# Side-chain swaps at a nanobody–toxin interface

The target is a bacterial toxin, or possibly one domain of it. The site consists mainly of helical surface, with a short strand alongside.

Target sequence: MSGYQLLPAAVRDVESIWDYIERNWGVKQAEAYLRQIQHAIESVAEHSDFGKRRADIAPVYYSIAVGSHVVFFRIEDGIVVVRVLHQRMDPRAHKLL

Starting nanobody (VHH) sequence: QVQLQESGGGLVQAGGSLRLSCAASGTILLIKSTGWYRQAPGKERELVASITSTGGTNYADSVKGRFTISRDNAKNTVYLQMNSLKPEDTAVYYCAVRPRGASRSSDGYDYWGQGTQVTVSS

Computed backbone of the complex, before any changes:
């Protein structure tokens, strides 16, 4: 069993990413991009040390970059994905809880 | 690409309850919605309940108020809680997933489980 989940805010982030990419580049591009995001999440779920520690945000926060986005997560009994934000966004300005 | 494992079926007396489980694995970020369908002998398969990735639910009129669909994101599992069961609810119940960007029709974009038998005796 993969040990990860997405919090509601992260689910909404993924929905927004899908909608934006689908609208601008079509379904095939949106599908491929979400597969990249899922692959990245699965990799840190198996090897959490692949994530970058984000003590600048909070002691328990980590991130992994994928495409033009950054997946923010906590490590608990597995990976809890908090947000998926565009790399140009300031995570401190986008309430991570 | 999505694998579905159903469980929780069985034989139950009218008025009883069962909870069906549908565990998903594979490319789960691409799941747009998950539904429970049922097929009684000699009848066409019909939608019973569905839940979207954002939590929106839909129910067939015949089960409203008796069945509840829910999702546990930590386990990637969708449940169907079936209460006040009637002999008319006897059927094979199938879990199905509609992926994002499916082109059309249930044939083109749904992944299906093997089905689980629910039998409600009078």
């Amino acid at each position: 069993m993969s040990g990860y989940q997405l919090l509601p805010a992260a689910v909404r982030d993924v929905e927004s990413i899908w909608d934006y990419i689908e609208r601008n580049w079509g379904v095939k591009q949106a599908e491929a991009y979400l597969r990249q995001i899922q692959h990245a999440i699965e990799s840190v779920a198996e090897h959490s040390d692949f994530g970058k520690r984000r003590a600048d945000i909070a002691p328990v926060y980590y991130s992994i970059a994928v495409g033009s986005h950054v997946v923010f997560f906590r490590i608990e009994d597995g990976i809890v994905v908090v947000r998926v934000l565009h790399q140009r966004m300031d995570p401190r300005a986008h309430k991570l809880l | 690409q999505v694998q579905l494992q159903e469980s929780g079926g069985g034989l139950v007396q009218a008025g009883g309850s069962l909870r069906l489980s549908c565990a998903a694995s594979g490319t789960i970020l691409l799941i747009k919605s998950t539904g429970w369908y049922r097929q009684a002998p000699g009848k066409e398969r019909e939608l019973v309940a569905s839940i979207t990735s954002t939590g929106g639910t839909n129910y067939a009129d015949s089960v409203k108020g008796r069945f509840t669909i829910s999702r546990d994101n930590a386990k990637n599992t969708v449940y169907l809680q079936m209460n006040s069961l009637k002999p008319e609810d006897t059927a094979v119940y199938y879990c199905a997933v509609r992926p994002r960007g499916a082109s059309r029709s249930s044939d083109g974009y749904d992944y299906w489980g093997q089905g689980t038998q629910v039998t409600v005796s009078s």

All structures and changes in binding described here are predictions, not measurements. Residues are numbered sequentially along each chain, not by an antibody scheme, and every swap is in the binder.

In the starting design, CDR1 residues Gly26, Ile28 and Leu29 form backbone hydrogen bonds to target Gln38, while Leu29 and Leu30 rest against the surrounding surface. Binder Lys32, Ser53, Thr54 and Arg100 gather around target Glu15.

## The CDR1 and CDR3 loops

The first candidate carries K32W in CDR1, and predicted binding is reduced. Binder Lys32 forms a salt bridge with target Glu15, which the bulky, neutral tryptophan cannot reproduce. The variant has no reliable placement on the target, so either lost charge or added size could be responsible.

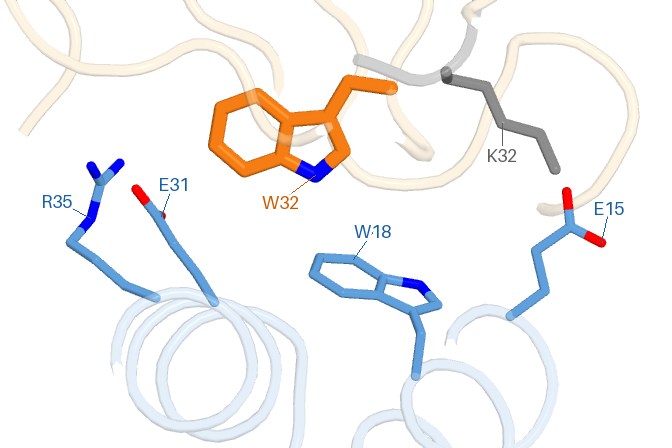
K32W is shown with the old side chain in gray, the new one in orange, and target Glu15, Trp18, Glu31 and Arg35 in blue. In every panel, a dashed line is a polar contact in that particular model; a bond that most other predictions lack is treated as absent in the text.

G101L, in CDR3, gives a predicted loss. Binder Gly101 only grazes target Trp18 and Val27, and with leucine the binding mode is uncertain. The loop may lack room for so large a side chain.

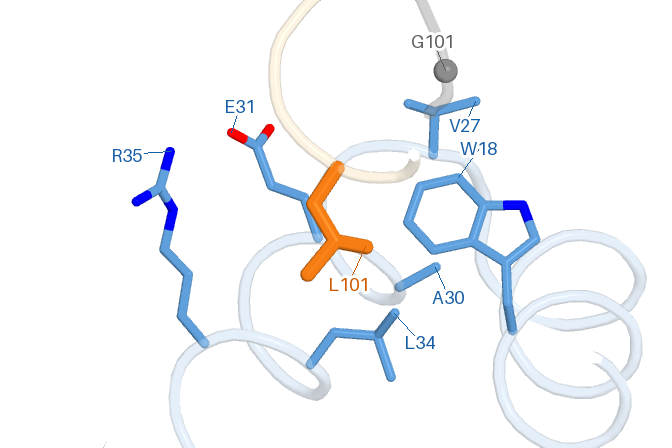
G101L is overlaid on the earlier pose near target Trp18, Val27 and Glu31.

With T27P and R100T together, the candidate is far inferior by the score. Binder Thr27 has only marginal contact, but Arg100 pairs with target Glu15 and lies against target Trp18. Threonine lacks the reach and charge for that role, while proline may distort CDR1. No dependable complex emerges, and the two effects cannot be separated.

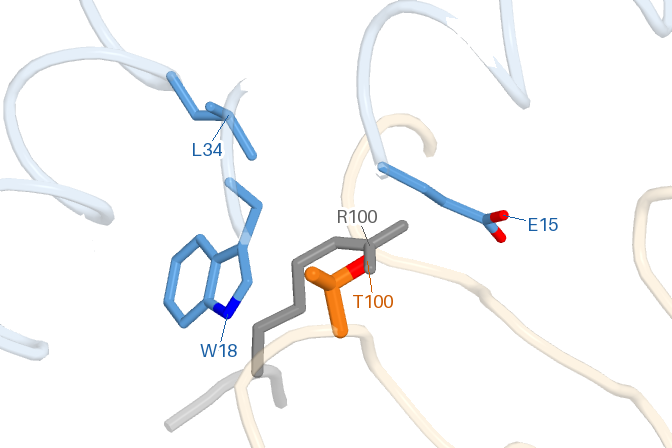
R100T is shown with target Glu15, Trp18 and Leu34.

The next candidate combines I28V with R100K, and predicted binding is improved. Binder Val28 keeps the backbone hydrogen bond to target Gln38 but gives up isoleucine's contact with target Tyr4. Binder Lys100 preserves the interactions with target Glu15 and Trp18 and also reaches Leu34. Like arginine, lysine offers a positive tip on a hydrocarbon stem, which plausibly suits an acid beside a hydrophobic patch. Neither swap is tested alone, and both enter the best design so far.

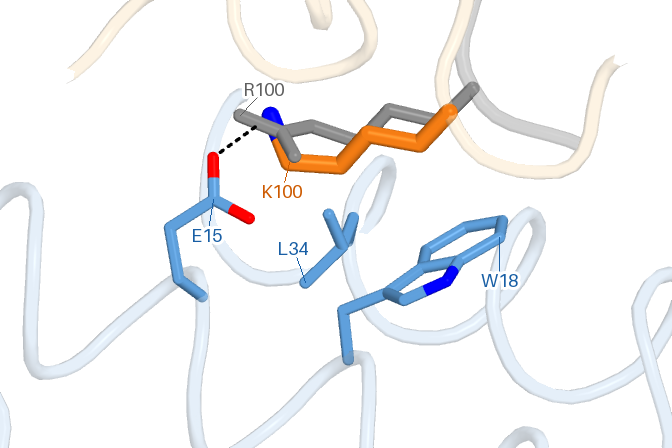
R100K appears beside target Glu15, Trp18 and Leu34.

Pairing L30A with G101S produces a large predicted loss. Binder Leu30 lies against target Trp18, Glu31 and Leu34, whereas Gly101 merely brushes the surface. Alanine probably leaves much of that patch uncovered, although the variant's position is unresolved and neither swap is isolated.

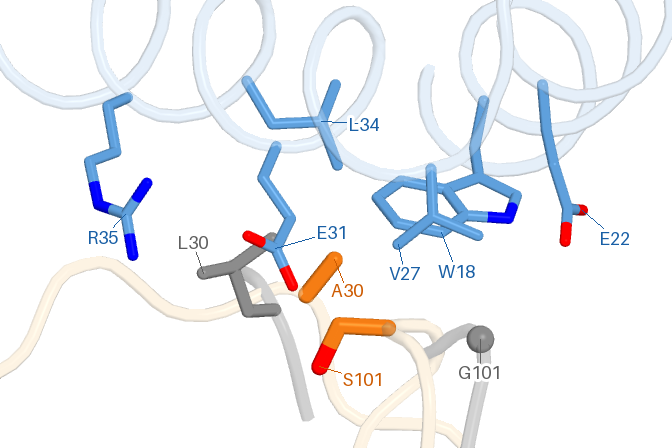
L30A and G101S are overlaid on the earlier pose near target Trp18, Val27, Glu31 and Leu34.

A candidate with L29M and G101L is much less likely to bind, by the model. Binder Leu29 sits against target Leu6, Ile37 and Gln38, where the longer, more flexible methionine may fit poorly. However, G101L is already unfavorable alone, and without a trustworthy pose the share due to methionine is unknown.

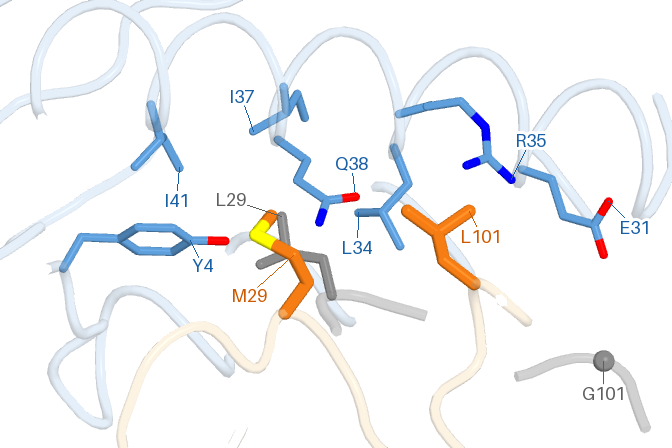
L29M and G101L are shown with target residues including Leu34, Ile37 and Gln38.

## Around target Arg35, Glu15 and Trp18

For T27N in CDR1, the predicted effect is negative. Binder Thr27 skims target Arg35 and Gln38, while asparagine settles against Arg35. The closer contact does not explain the loss.

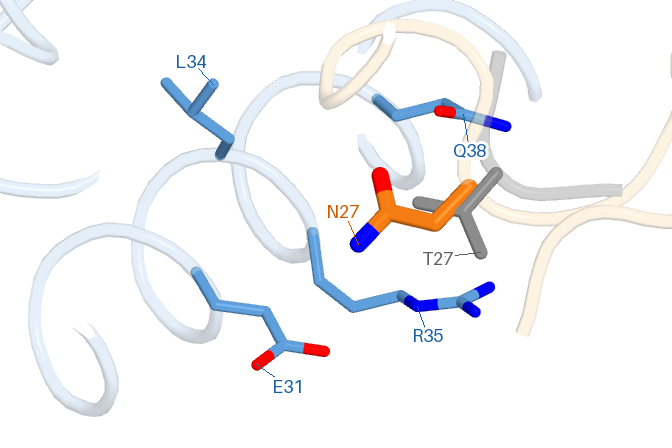
T27N is drawn with target Glu31, Leu34, Arg35 and Gln38.

When S53R in CDR2 accompanies G101V, predicted binding is sharply reduced. The small binder Ser53 forms a hydrogen bond with target Glu15. Arginine could in principle pair with that acid, but the variant cannot be placed with confidence. Crowding at either swapped position is a possible cause.

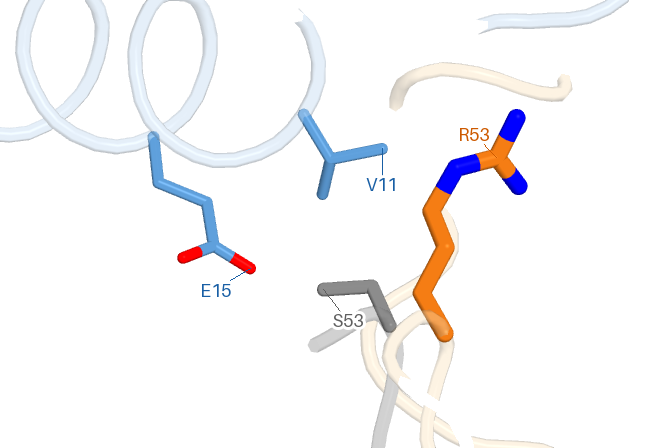
S53R is shown beside target Val11 and Glu15.

K32I combined with K100R is far inferior by the score. In the best design so far, binder Lys32 has no persistent contact, while Lys100 engages target Glu15, Trp18 and Leu34. The variant's pose is uncertain. Because arginine at 100 supports a pose in the starting design, removing positive charge at 32 may contribute, but this pair does not establish it.

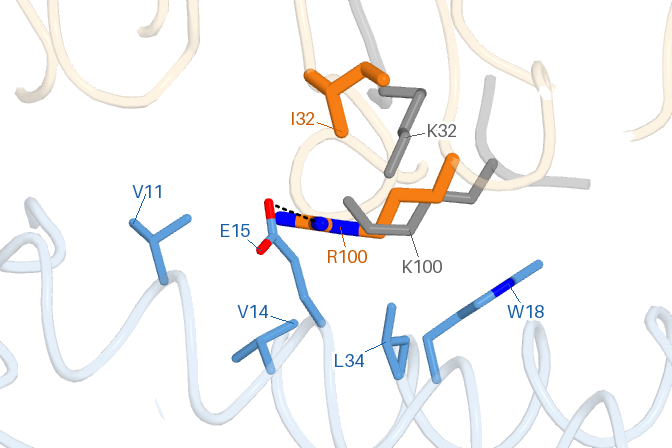
K100R and K32I appear with target Val14, Glu15, Trp18 and Leu34.

Two CDR3 swaps, G101S and S105G, give a predicted gain. Binder Ser101 rests on target Trp18, which glycine only grazes, and binder Lys100 adds packing against target Glu15. Position 105 has no lasting contact before or after, so any contribution is probably through loop shape. Credit belongs to the pair, and both are carried forward.

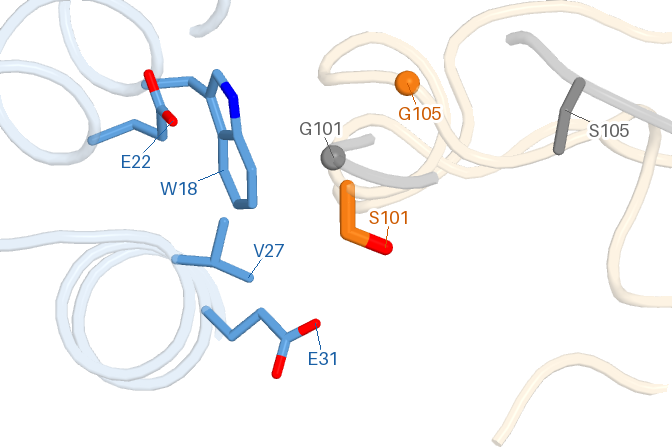
G101S and S105G are shown with target Trp18, Glu22, Val27 and Glu31.

## The margins of the site

I31W, in CDR1, makes the candidate less likely to bind, by the model. Binder Ile31 lightly touches target Glu15, and tryptophan finds no stable partner. Binder Thr27 and Leu30 gain some packing, but framework Ala74 and Lys75 lose their contacts with target Ser2 and Met1. The large ring may shift how the nanobody sits.

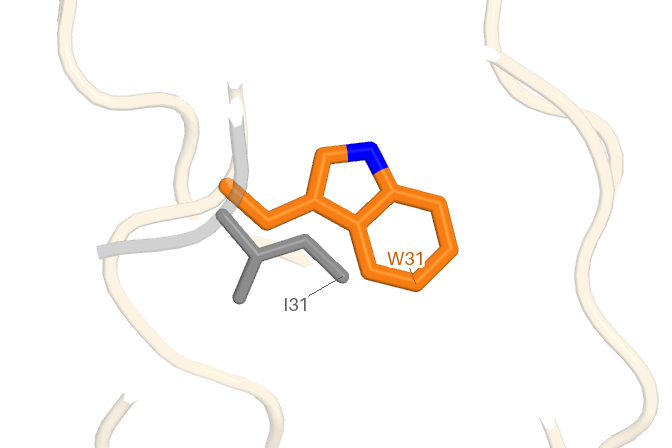
I31W is shown with no target residue near enough to draw.

With R104Y in CDR3, the predicted effect is strongly negative. Binder Arg104 has no consistent target contact and the variant has no reliable pose, so the contacts offer no explanation. An influence on loop conformation or longer-range charge attraction is possible.

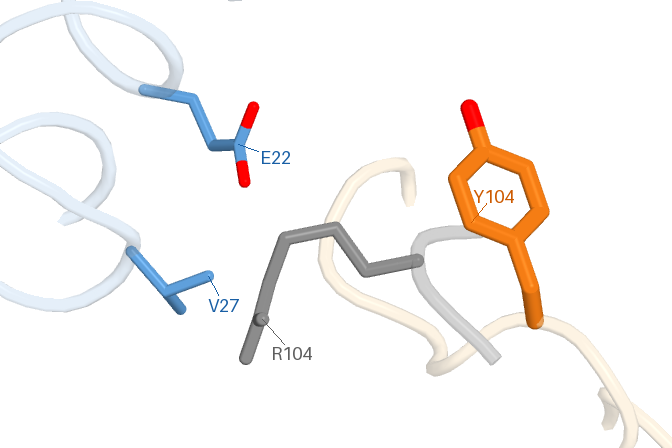
R104Y is overlaid on the earlier pose with target Glu22 and Val27.

S53A leaves predicted binding essentially unchanged, and the swap is not kept. Removing the binder's hydroxyl removes its hydrogen bond to target Glu15, leaving faint contact with target Val11 and Glu15. That bond appears to add little, perhaps because water can satisfy the same groups.

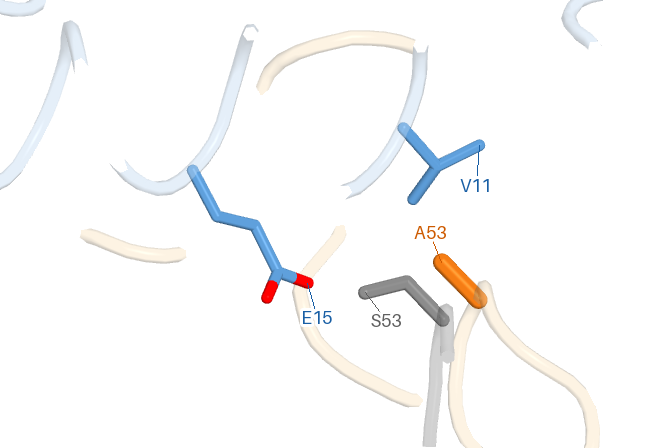
S53A appears next to target Val11 and Glu15.

## CDR1 along the target's Gln38 helix

The L29I candidate shows a large predicted loss. Binder Ile29 retains the backbone hydrogen bond to target Gln38 but trades contact with target Leu6 for Val14 and Leu34. Binder Ala74, Lys75 and Lys100 also lose contacts. Isoleucine branches closer to the backbone than leucine, and that difference in shape may displace the binder despite similar hydrophobicity.

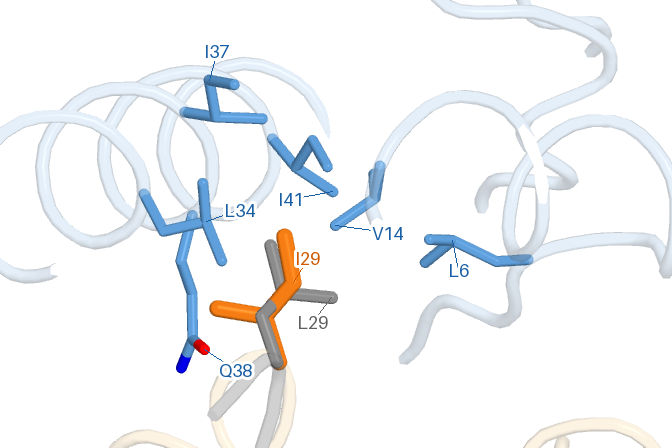
L29I is drawn among target Leu6, Val14, Leu34, Ile37 and Gln38.

After V28L, predicted binding is greatly reduced. Binder Leu28 loses the backbone hydrogen bond to target Gln38 and only skims that residue and target Tyr4. Binder Thr27 gains a hydrogen bond to target Arg35, but binder Ala74 loses its hold on target Ser2 and Gln5. Valine and isoleucine both support the Gln38 bond, suggesting that branching near the backbone helps set the loop here.

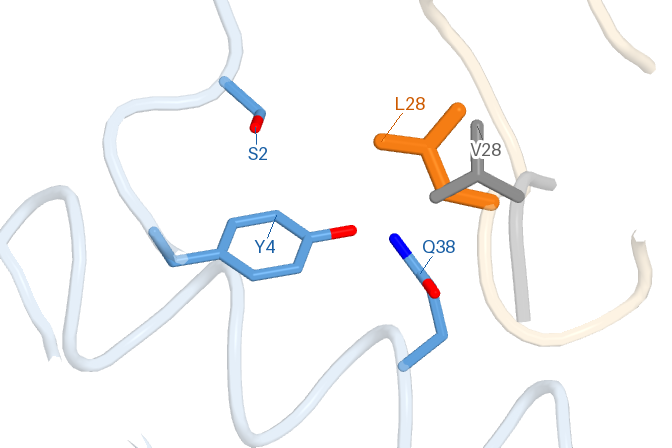
V28L is shown with target Ser2, Tyr4 and Gln38.

T27Y is superior by the score and joins the best design so far. Binder Thr27 by now rests against target Arg35. Tyrosine keeps that contact and adds both packing and a hydrogen bond with target His39. Its long ring and hydroxyl plausibly span a distance that threonine and asparagine cannot.

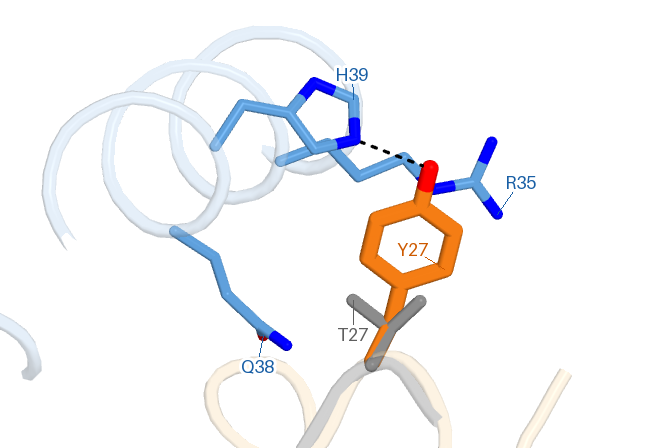
T27Y appears with target Arg35, Gln38 and His39.

Combining L30I with R104F has a strongly negative predicted effect. Binder Leu30 covers target Trp18, Glu31, Leu34 and Arg35, while Arg104 has no steady partner. The variant's binding mode is unresolved. Altered branching at 30 may matter, but the earlier R104Y result suggests that the swap at 104 could suffice.

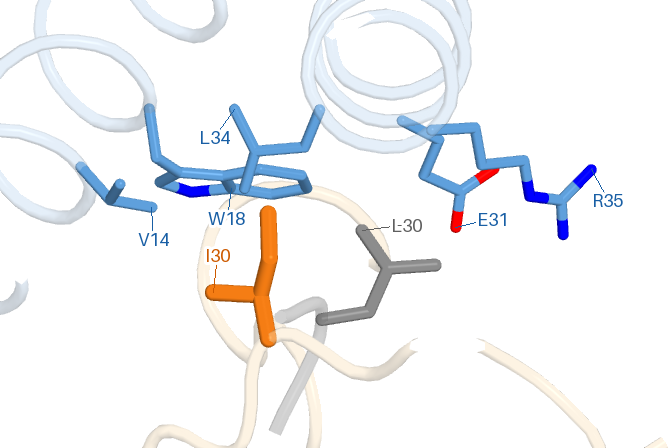
L30I is overlaid on the earlier pose near target Trp18, Glu31, Leu34 and Arg35.

L30G alone makes binding much less likely, by the model. Without a side chain, binder position 30 loses all its regular contacts. Binder Tyr27 leaves target His39 for Glu31 and Leu34, part of the vacated surface, without making up the loss. This supports a role for leucine as a hydrophobic anchor, though glycine may also loosen the loop.

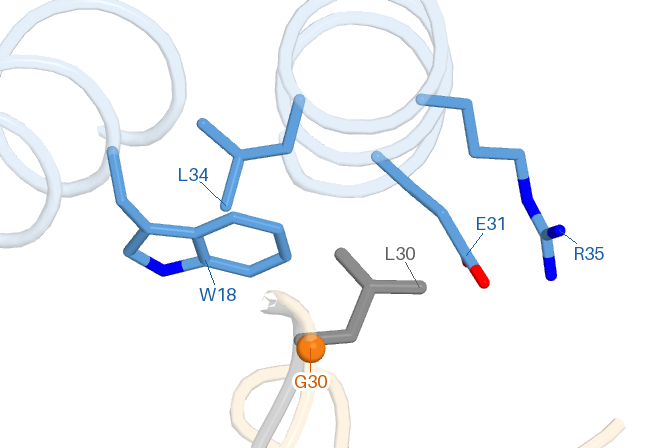
L30G is shown with target Trp18, Glu31, Leu34 and Arg35.

## The base of CDR3

For D110S, the predicted effect is positive, and the swap is kept. Neither aspartate nor serine at this binder position holds a contact with the target, so direct interactions do not account for the gain. Removing a negative charge might ease the approach to the site's glutamates or alter the loop's conformation.

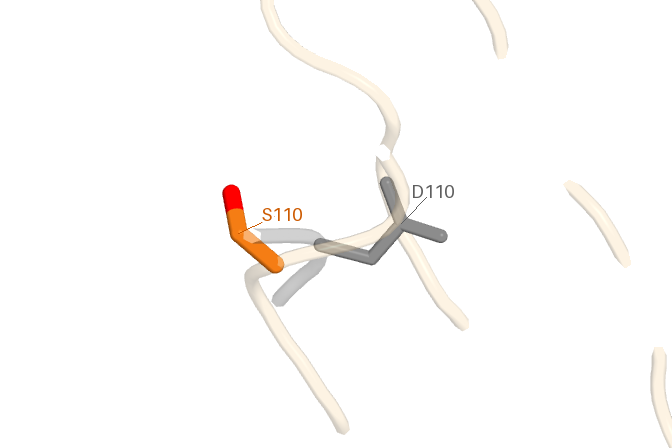
D110S is shown with no target residue within drawing range.

## The assembled interface

The best design overall carries T27Y, I28V, R100K, G101S, S105G and D110S. Its predicted binding is greatly improved over the start, and its interface is modelled with confidence.

Final sequence: QVQLQESGGGLVQAGGSLRLSCAASGYVLLIKSTGWYRQAPGKERELVASITSTGGTNYADSVKGRFTISRDNAKNTVYLQMNSLKPEDTAVYYCAVRPKSASRGSDGYSYWGQGTQVTVSS

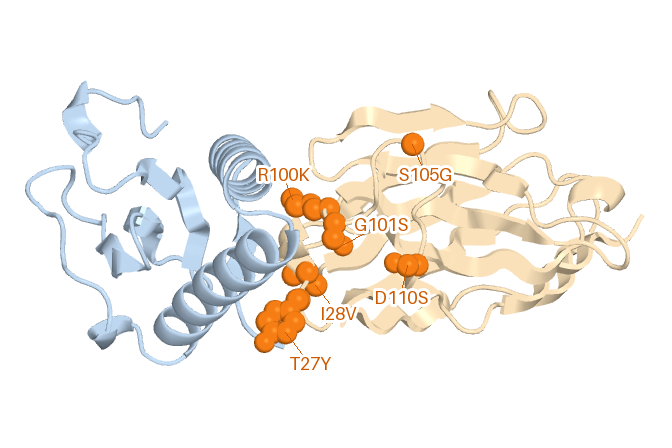
The final complex has the target in pale blue, the binder in pale orange, and side chains that differ from the start as orange spheres.

The predictions favor a binder whose CDR1 holds target Gln38 through backbone hydrogen bonds from positions 26, 28 and 29. Side-chain shape matters throughout this loop. The preferred residues are tyrosine at 27 to reach target Arg35 and His39, a β-branched residue such as valine at 28, leucine at 29 against target Leu6, and leucine at 30 across target Glu31, Leu34 and Arg35.

Around target Glu15 and Trp18, the predictions favor long, positive side chains, with lysine at binder positions 32 and 100. A small residue suits binder position 101, where serine in the final design touches target Trp18 and forms a hydrogen bond with target Glu31. Support for Lys100 and Ser101 comes only from paired swaps. Elsewhere on the binder, position 53 accepts serine or alanine, and serine is preferred to aspartate at 110.

The predictions argue against bulky hydrophobic swaps at binder positions 31, 32 and 101, against stripping the side chain from Leu30, and against replacing Arg104 with an aromatic residue. They also caution against treating leucine, isoleucine and valine as interchangeable, since such swaps at 28 and 29 can bring large predicted losses.